# A nanobody against the helix and strand surface of a Dabb protein

The surface this nanobody covers has two parts: a helical stretch studded with valine and leucine, and a neighboring strand where a phenylalanine lies between two acidic residues. It belongs to a Dabb family protein from Bacteroidota.

Target sequence: MVIFNLPYQEGSVEARTFLEDGTRILTAIPVVRNFQAFKQVSKKNDFQYGFSMVFANQDDYDIYNQHPDHVAFVQERWLKEVTDFLEIDLNRHH

Starting nanobody: QVQLVETGGGLVQPGGSLRLSCTASGFTGSNYMNTWYRQAPGKQRELVAVILSSLGLTNYTDSVRGRFTISRDNTKNMVYLQMNSLKPEDTAVYYCNVRRSGSWGQGTQVTVSS

Residues are numbered sequentially along each chain, without an antibody numbering scheme. All structures and effects on binding are model predictions, which experiments might not bear out. Every edit is in the nanobody, and each variant is built on and compared with the reference, the best design so far.

## Contacts with Asp84 and Gln75

What does R100K do in CDR3, where Arg100 rests against the target's Thr83? Predicted affinity is essentially unchanged, so the reference stays. The lysine lies against the target's Asp84, and the binder's Asn59 picks up the target's Lys80. Keeping the positive charge may be enough here.

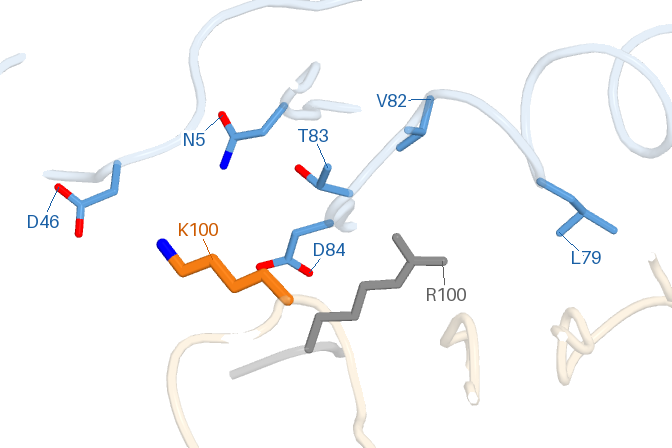
R100K near the target's Thr83 and Asp84, with the old side chain gray, the new one orange and target residues blue. Here and below, any dashes link polar atoms that lie close in one sampled model; the discussion ignores those that don't recur across predictions.

How do T58A and S101N fare together? Thr58 makes a backbone hydrogen bond to the target's Gln75, while Ser101 has no lasting contact. The pair is predicted to stabilize the complex and becomes the reference. Ala58 keeps the bond, which needs no particular side chain, and Asn101 stays clear of the target. Arg100 gains contact with the target's Asp84 as Arg99 loses its salt bridge there. Neither edit can be credited alone.

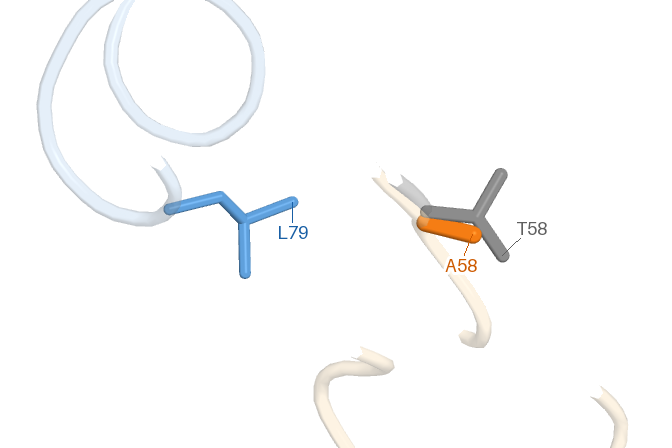
T58A beside the target's Leu79.

## Around Leu79 and Phe85

What about Y32S, M33I and L57I? Tyr32 grazes the target's Phe85, Met33 sits against its Leu79, Val82 and Phe85, and Leu57 covers its Val71 and Val74. Predicted affinity falls sharply. No reliable binding pose emerges, perhaps because two hydrophobic contacts are reshaped at once.

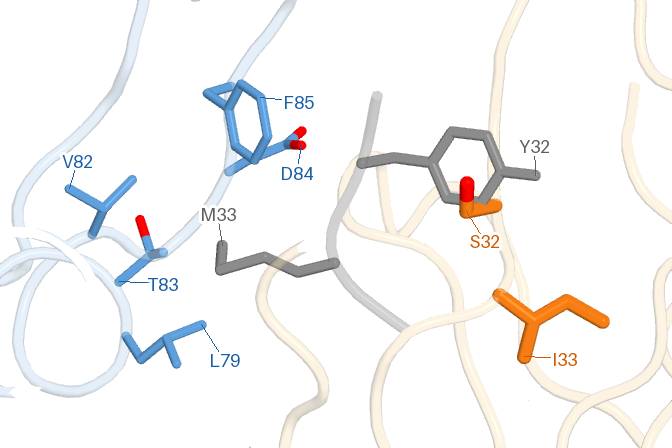
M33I and Y32S overlaid on the reference pose, near the target's Leu79, Val82 and Phe85.

And if M33I and L57I alter those same two contacts while Tyr32 stays? This too is predicted to destabilize the complex severely, again without a dependable pose. The loss therefore does not require Y32S. Isoleucine branches close to the backbone, and two such changes may be hard to fit in this reference.

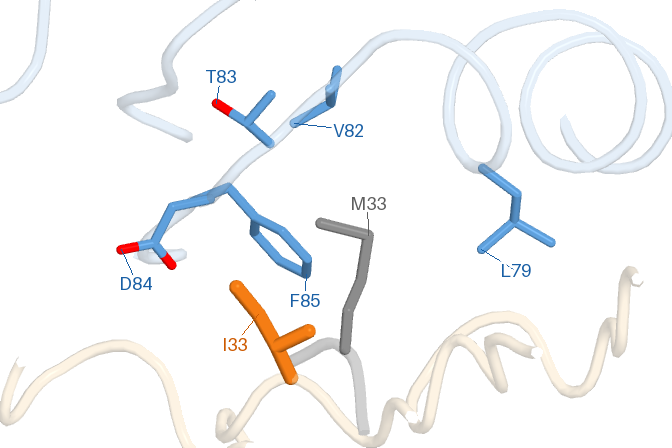
M33I overlaid on the reference pose, by the target's Leu79, Val82 and Phe85.

How does the binder respond to N31Q, L55R and R100S? Asn31 touches the target's Phe85 and hydrogen bonds to its Glu87, Leu55 meets its Asn65 and Val74, and Arg100 now holds its Asp84 by a salt bridge and a backbone hydrogen bond. The result is a steep fall in predicted affinity. The model cannot settle on a pose, and either losing the ion pair or charging a hydrophobic contact could contribute.

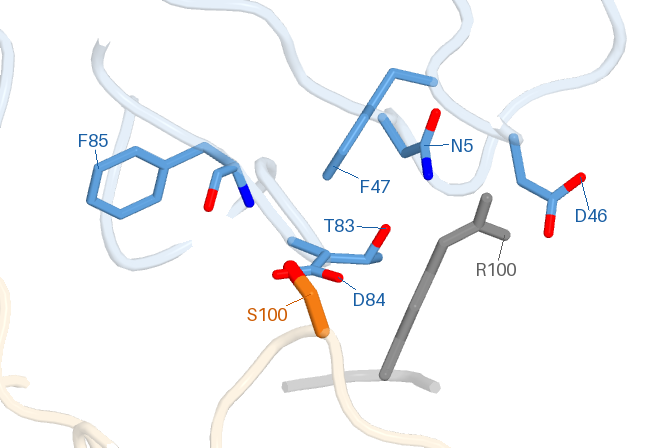
R100S overlaid on the reference pose, near the target's Thr83, Asp84 and Phe85.

Where do L55N, A58Q and N101S lead? Leu55 lies on the target's Asn65 and Val74, Ala58 bonds through its backbone to the target's Gln75, and Asn101 has no regular partner. The variant is predicted to destabilize the complex. Gln58 preserves the bond and Ser101 remains unengaged, but Asn55 loses steady contact, making the missing leucine the likeliest cause.

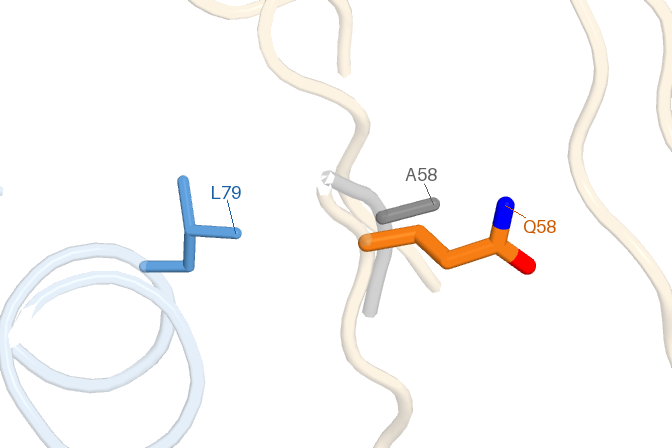
A58Q beside the target's Leu79.

What comes of M33I with N34L and G102D? Of the three old residues, only Met33 consistently touches the target, at Leu79, Val82 and Phe85. Predicted affinity rises, and all three edits are carried forward. Ile33 keeps Leu79 and Phe85, while Leu34 and Asp102 make no steady contact. The binder's Asn31 loses its bond to the target's Glu87, and its Asn59 leaves the target's Leu79. These contacts do not explain the gain, but Ile33 is evidently acceptable in this company.

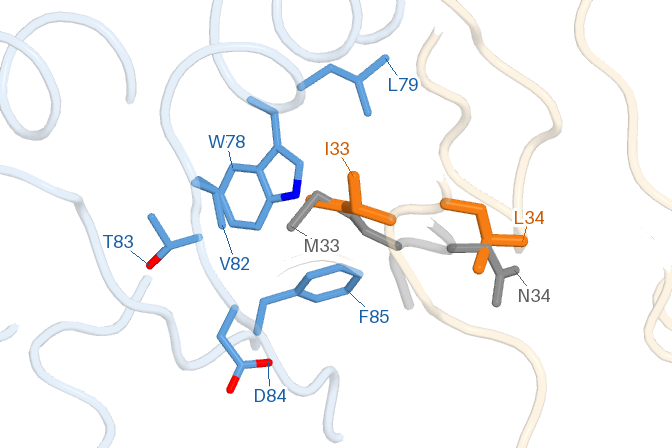
M33I and N34L near the target's Trp78, Leu79 and Phe85.

## The target's backbone and the rim of the site

What is the effect of L52I, N59I and R99Y? Leu52 spans the target's Val74 and Phe85, and Asn59 hydrogen bonds to the backbone of its Gln75. Arg99 bonds to the backbone of the target's Leu79 and Val82 and leans on Thr83. A large destabilization is predicted, with no trustworthy pose. Isoleucine has no side-chain donor and tyrosine cannot match arginine's several, so lost hydrogen bonds are a plausible cause.

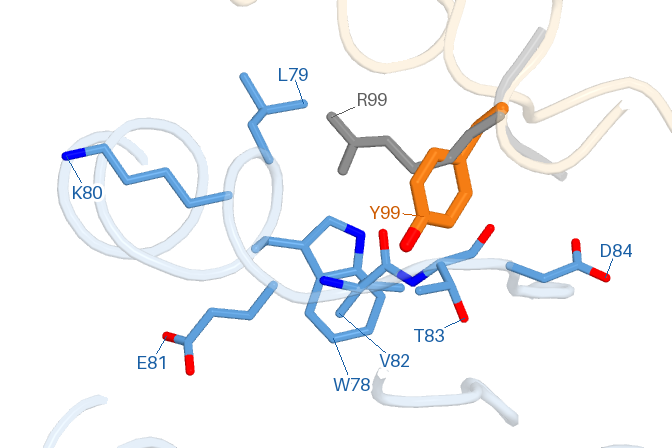
R99Y overlaid on the reference pose, near the target's Leu79, Val82 and Thr83.

How about N31D, V50T and L55Y, whose original residues touch the target's Phe85, Leu79 and Asn65, respectively? Predicted affinity drops a long way, and the pose becomes uncertain. Aspartate may be repelled by the target's Glu87, threonine puts a hydroxyl into a hydrophobic contact, and tyrosine adds bulk. Their effects cannot be separated.

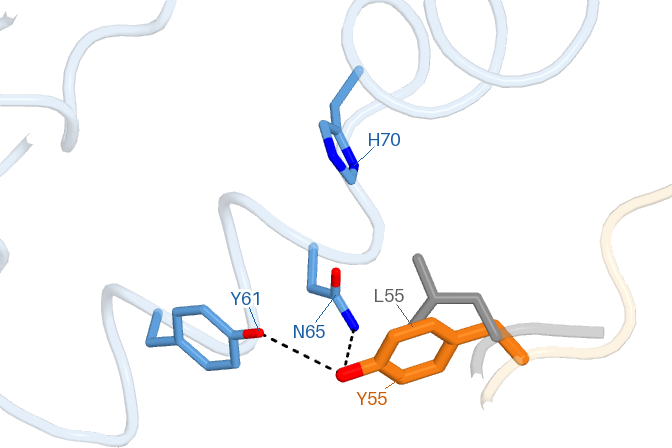
L55Y with the target's Tyr61, Asn65 and His70.

What happens with N31Y alone, where Asn31 adjoins the target's Phe85? The edit is predicted to destabilize the complex strongly. Tyr31 still touches Phe85, so the contacts leave the loss unexplained, though a small polar residue may simply fit this rim better than a ring.

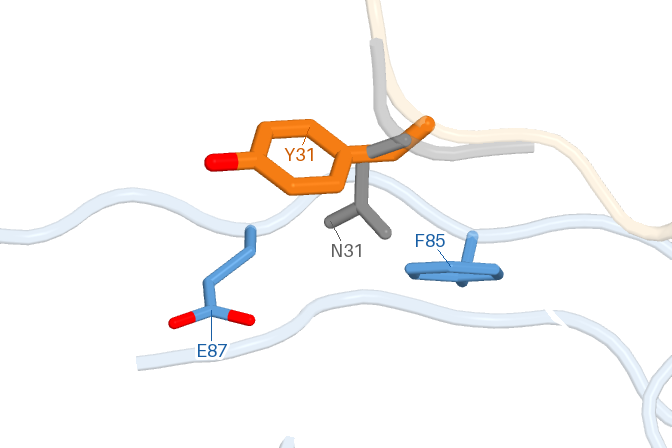
N31Y beside the target's Phe85 and Glu87.

## CDR2 on the helical face

What does L57I do by itself, at the leucine covering the target's Val71 and Val74? Up goes the predicted affinity, and this variant becomes the reference. Ile57 keeps both valines and adds the target's Gln75, suggesting a closer fit to the helix. Ile33 and Ile57 fared badly together before Leu34 and Asp102 arrived, so their value seems to depend on the surrounding sequence.

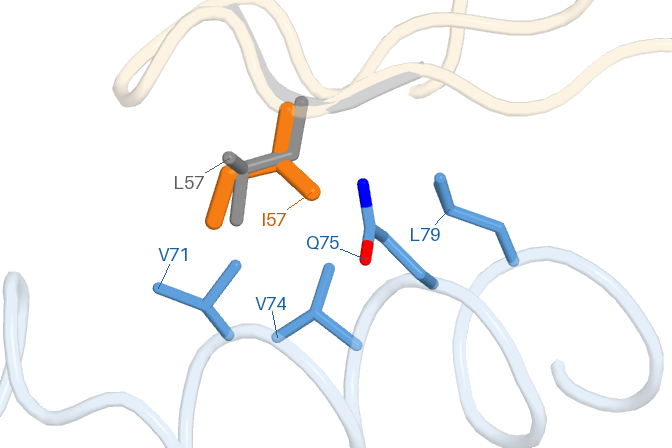
L57I against the target's Val71, Val74, Gln75 and Leu79.

How does L55N fare alone, replacing the leucine that rests on the target's Asn65? Predicted affinity falls heavily, even though Asn55 hydrogen bonds to Asn65 and the binder's Ile33 gains the target's Val82. A bond that competes with water probably cannot repay the loss of leucine's nonpolar surface.

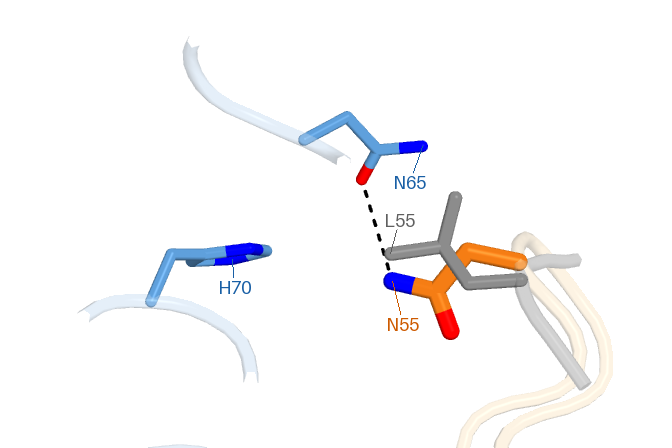
L55N near the target's Asn65 and His70.

## CDR1 and CDR3 along the strand

What follows from N31F and R100L? In this reference, Asn31 touches the target's Phe85 and again bonds to its Glu87, while Arg100 forms a salt bridge with its Asp84. The pair is predicted to destabilize the complex greatly, leaving no convincing pose. Both new side chains are nonpolar, which likely deprives the two acids of partners.

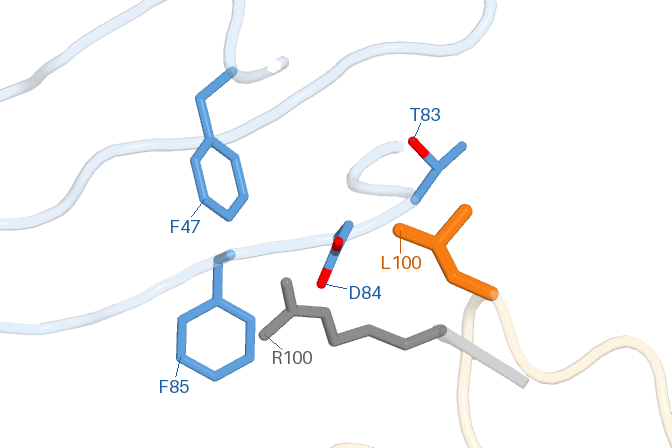
R100L overlaid on the reference pose, by the target's Phe47, Asp84 and Phe85.

And N59R with R99F? Asn59 bonds to the target's backbone at Gln75, and Arg99 does so at Leu79 and Val82. Predicted affinity plunges, and no clear pose is found. Phenylalanine cannot replace arginine's hydrogen bonds, and arginine may be too long for asparagine's job.

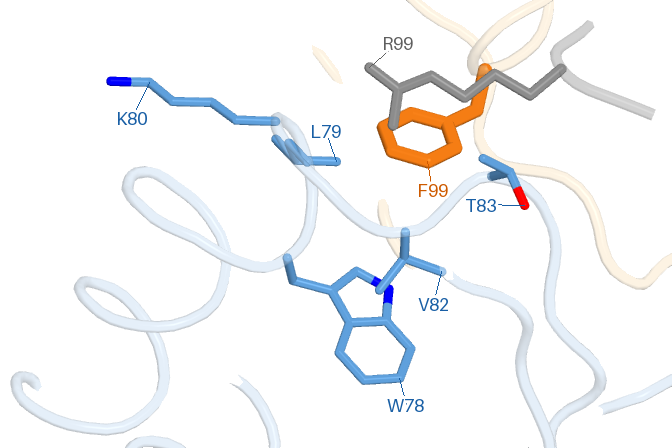
R99F near the target's Leu79, Val82 and Thr83.

What do Y32W, I33R and R100H bring? Tyr32 brushes the target's Phe85, Ile33 sits on its Leu79 and Phe85, and Arg100 pairs with its Asp84. Together they are predicted to destabilize the complex badly, and the binder's placement is unresolved. A charge on the hydrophobic patch is one suspect, and the shorter, mostly neutral histidine is another.

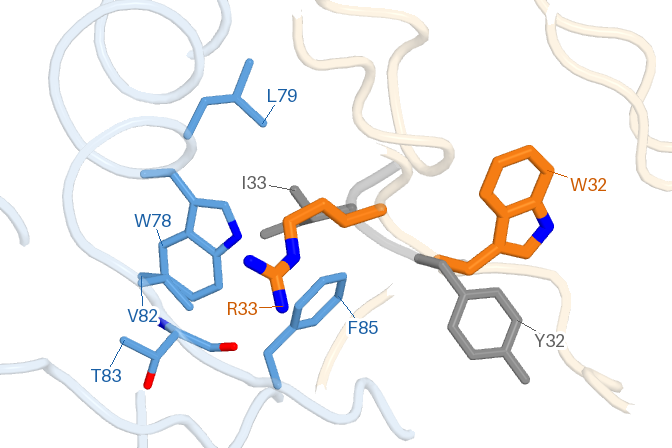
I33R and Y32W overlaid on the reference pose, near the target's Trp78, Leu79 and Phe85.

## Side chains at Asn65, Leu79 and the valines

How does L55I compare, given Leu55's contact with the target's Asn65? Predicted affinity falls, though less than with L55N alone. Ile55 only skims the target's Asn65 and His70. Nonpolar character seems to help here, but so does leucine's particular shape.

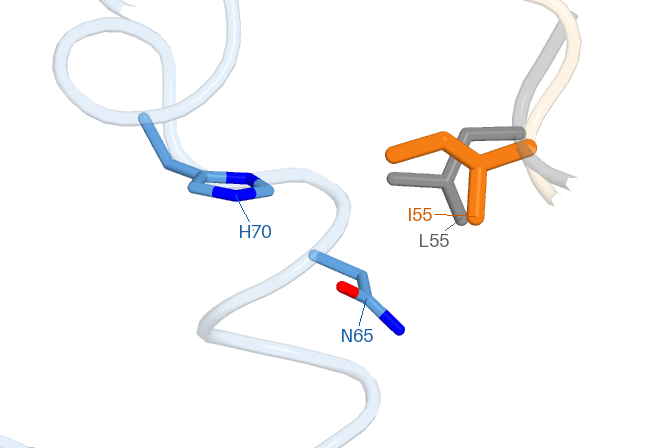
L55I with the target's Asn65 and His70.

What about the opposite swap, I33L, where Ile33 bridges the target's Leu79 and Phe85? The predicted destabilization is large. Leu33 keeps only Phe85, and the binder's Ile57 and Asn59 take up contact with Leu79. Its Arg99 shifts to the target's Asp84, giving up Thr83 and both backbone hydrogen bonds. A small change of shape apparently rearranges the neighboring contacts.

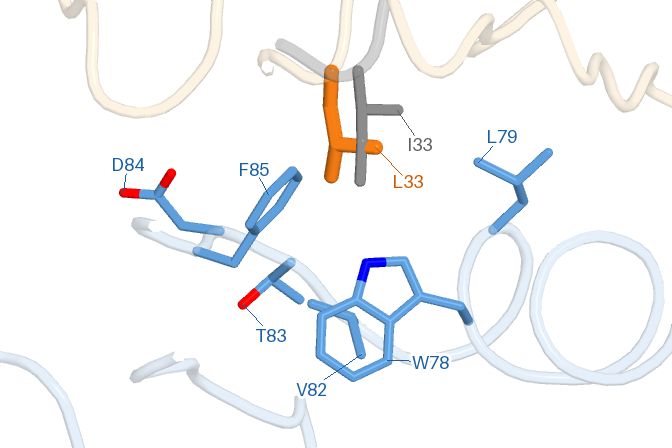
I33L among the target's Leu79, Val82 and Phe85.

Where do I57M and R99H take the design? Ile57 covers the target's Val71, Val74 and Gln75, while Arg99 bonds to its backbone at Leu79 and Val82. Predicted affinity ends up far lower, with no well-defined pose. Histidine probably lacks the reach for those bonds, and flexible methionine may fit the helix less snugly.

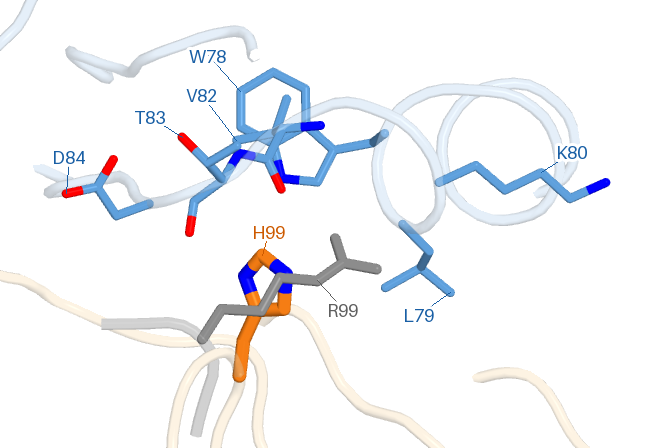
R99H overlaid on the reference pose, near the target's Leu79, Val82 and Thr83.

What is the result of Y32I, I57E and R100K? Tyr32 lightly touches the target's Phe85, Ile57 lies on its Val71, Val74 and Gln75, and Arg100 pairs with its Asp84. The combination is predicted to destabilize the complex profoundly, and no pose can be trusted. R100K was neutral in the starting design, so suspicion falls more on placing glutamate against two valines, though Y32I may contribute.

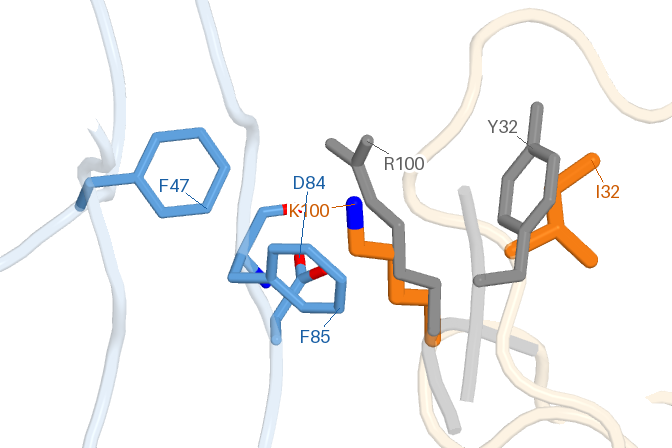
R100K and Y32I overlaid on the reference pose, by the target's Phe47, Asp84 and Phe85.

## The whole interface

The best design carries M33I, N34L, L57I, T58A, S101N and G102D. Its interface is modelled with confidence, and its predicted affinity is far above that of the start.

Final nanobody: QVQLVETGGGLVQPGGSLRLSCTASGFTGSNYILTWYRQAPGKQRELVAVILSSLGIANYTDSVRGRFTISRDNTKNMVYLQMNSLKPEDTAVYYCNVRRNDSWGQGTQVTVSS

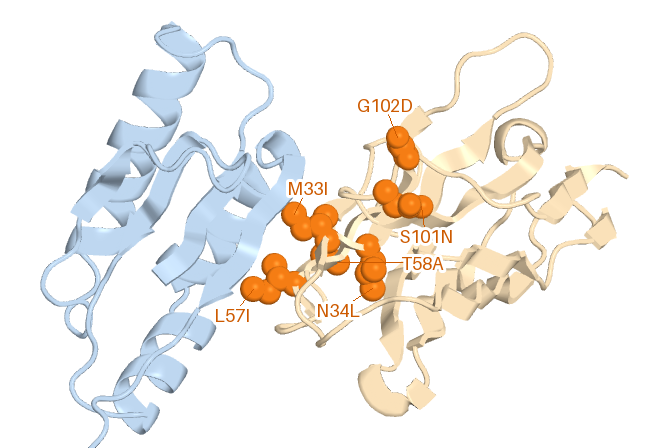
The final complex, with the target pale blue, the binder pale orange and side chains that differ from the start as orange spheres.

The predictions favor closely fitted aliphatic side chains over the target's Val71, Val74, Leu79 and Phe85. In the binder, that means isoleucine at 33 and 57, supported by Val50 and Leu52, with leucine at 55 against the target's Asn65. The two isoleucines are favored only in a sequence that also has Leu34 and Asp102.

Around this core, the predictions favor keeping the binder's polar contacts: Asn31 by the target's Glu87, Asn59 and the backbone of residue 58 at its Gln75, Arg99 on its backbone at Leu79 and Val82, and a positive charge at 100 facing its Asp84. The evidence for Val50, Leu52, Asn59 and Arg99 is less direct, since they were only changed alongside other residues.

The predictions argue against aromatic rings at 31, charged or polar residues on the hydrophobic patch, and giving up Arg99's hydrogen bonds. They also warn against treating leucine and isoleucine as interchangeable on this surface.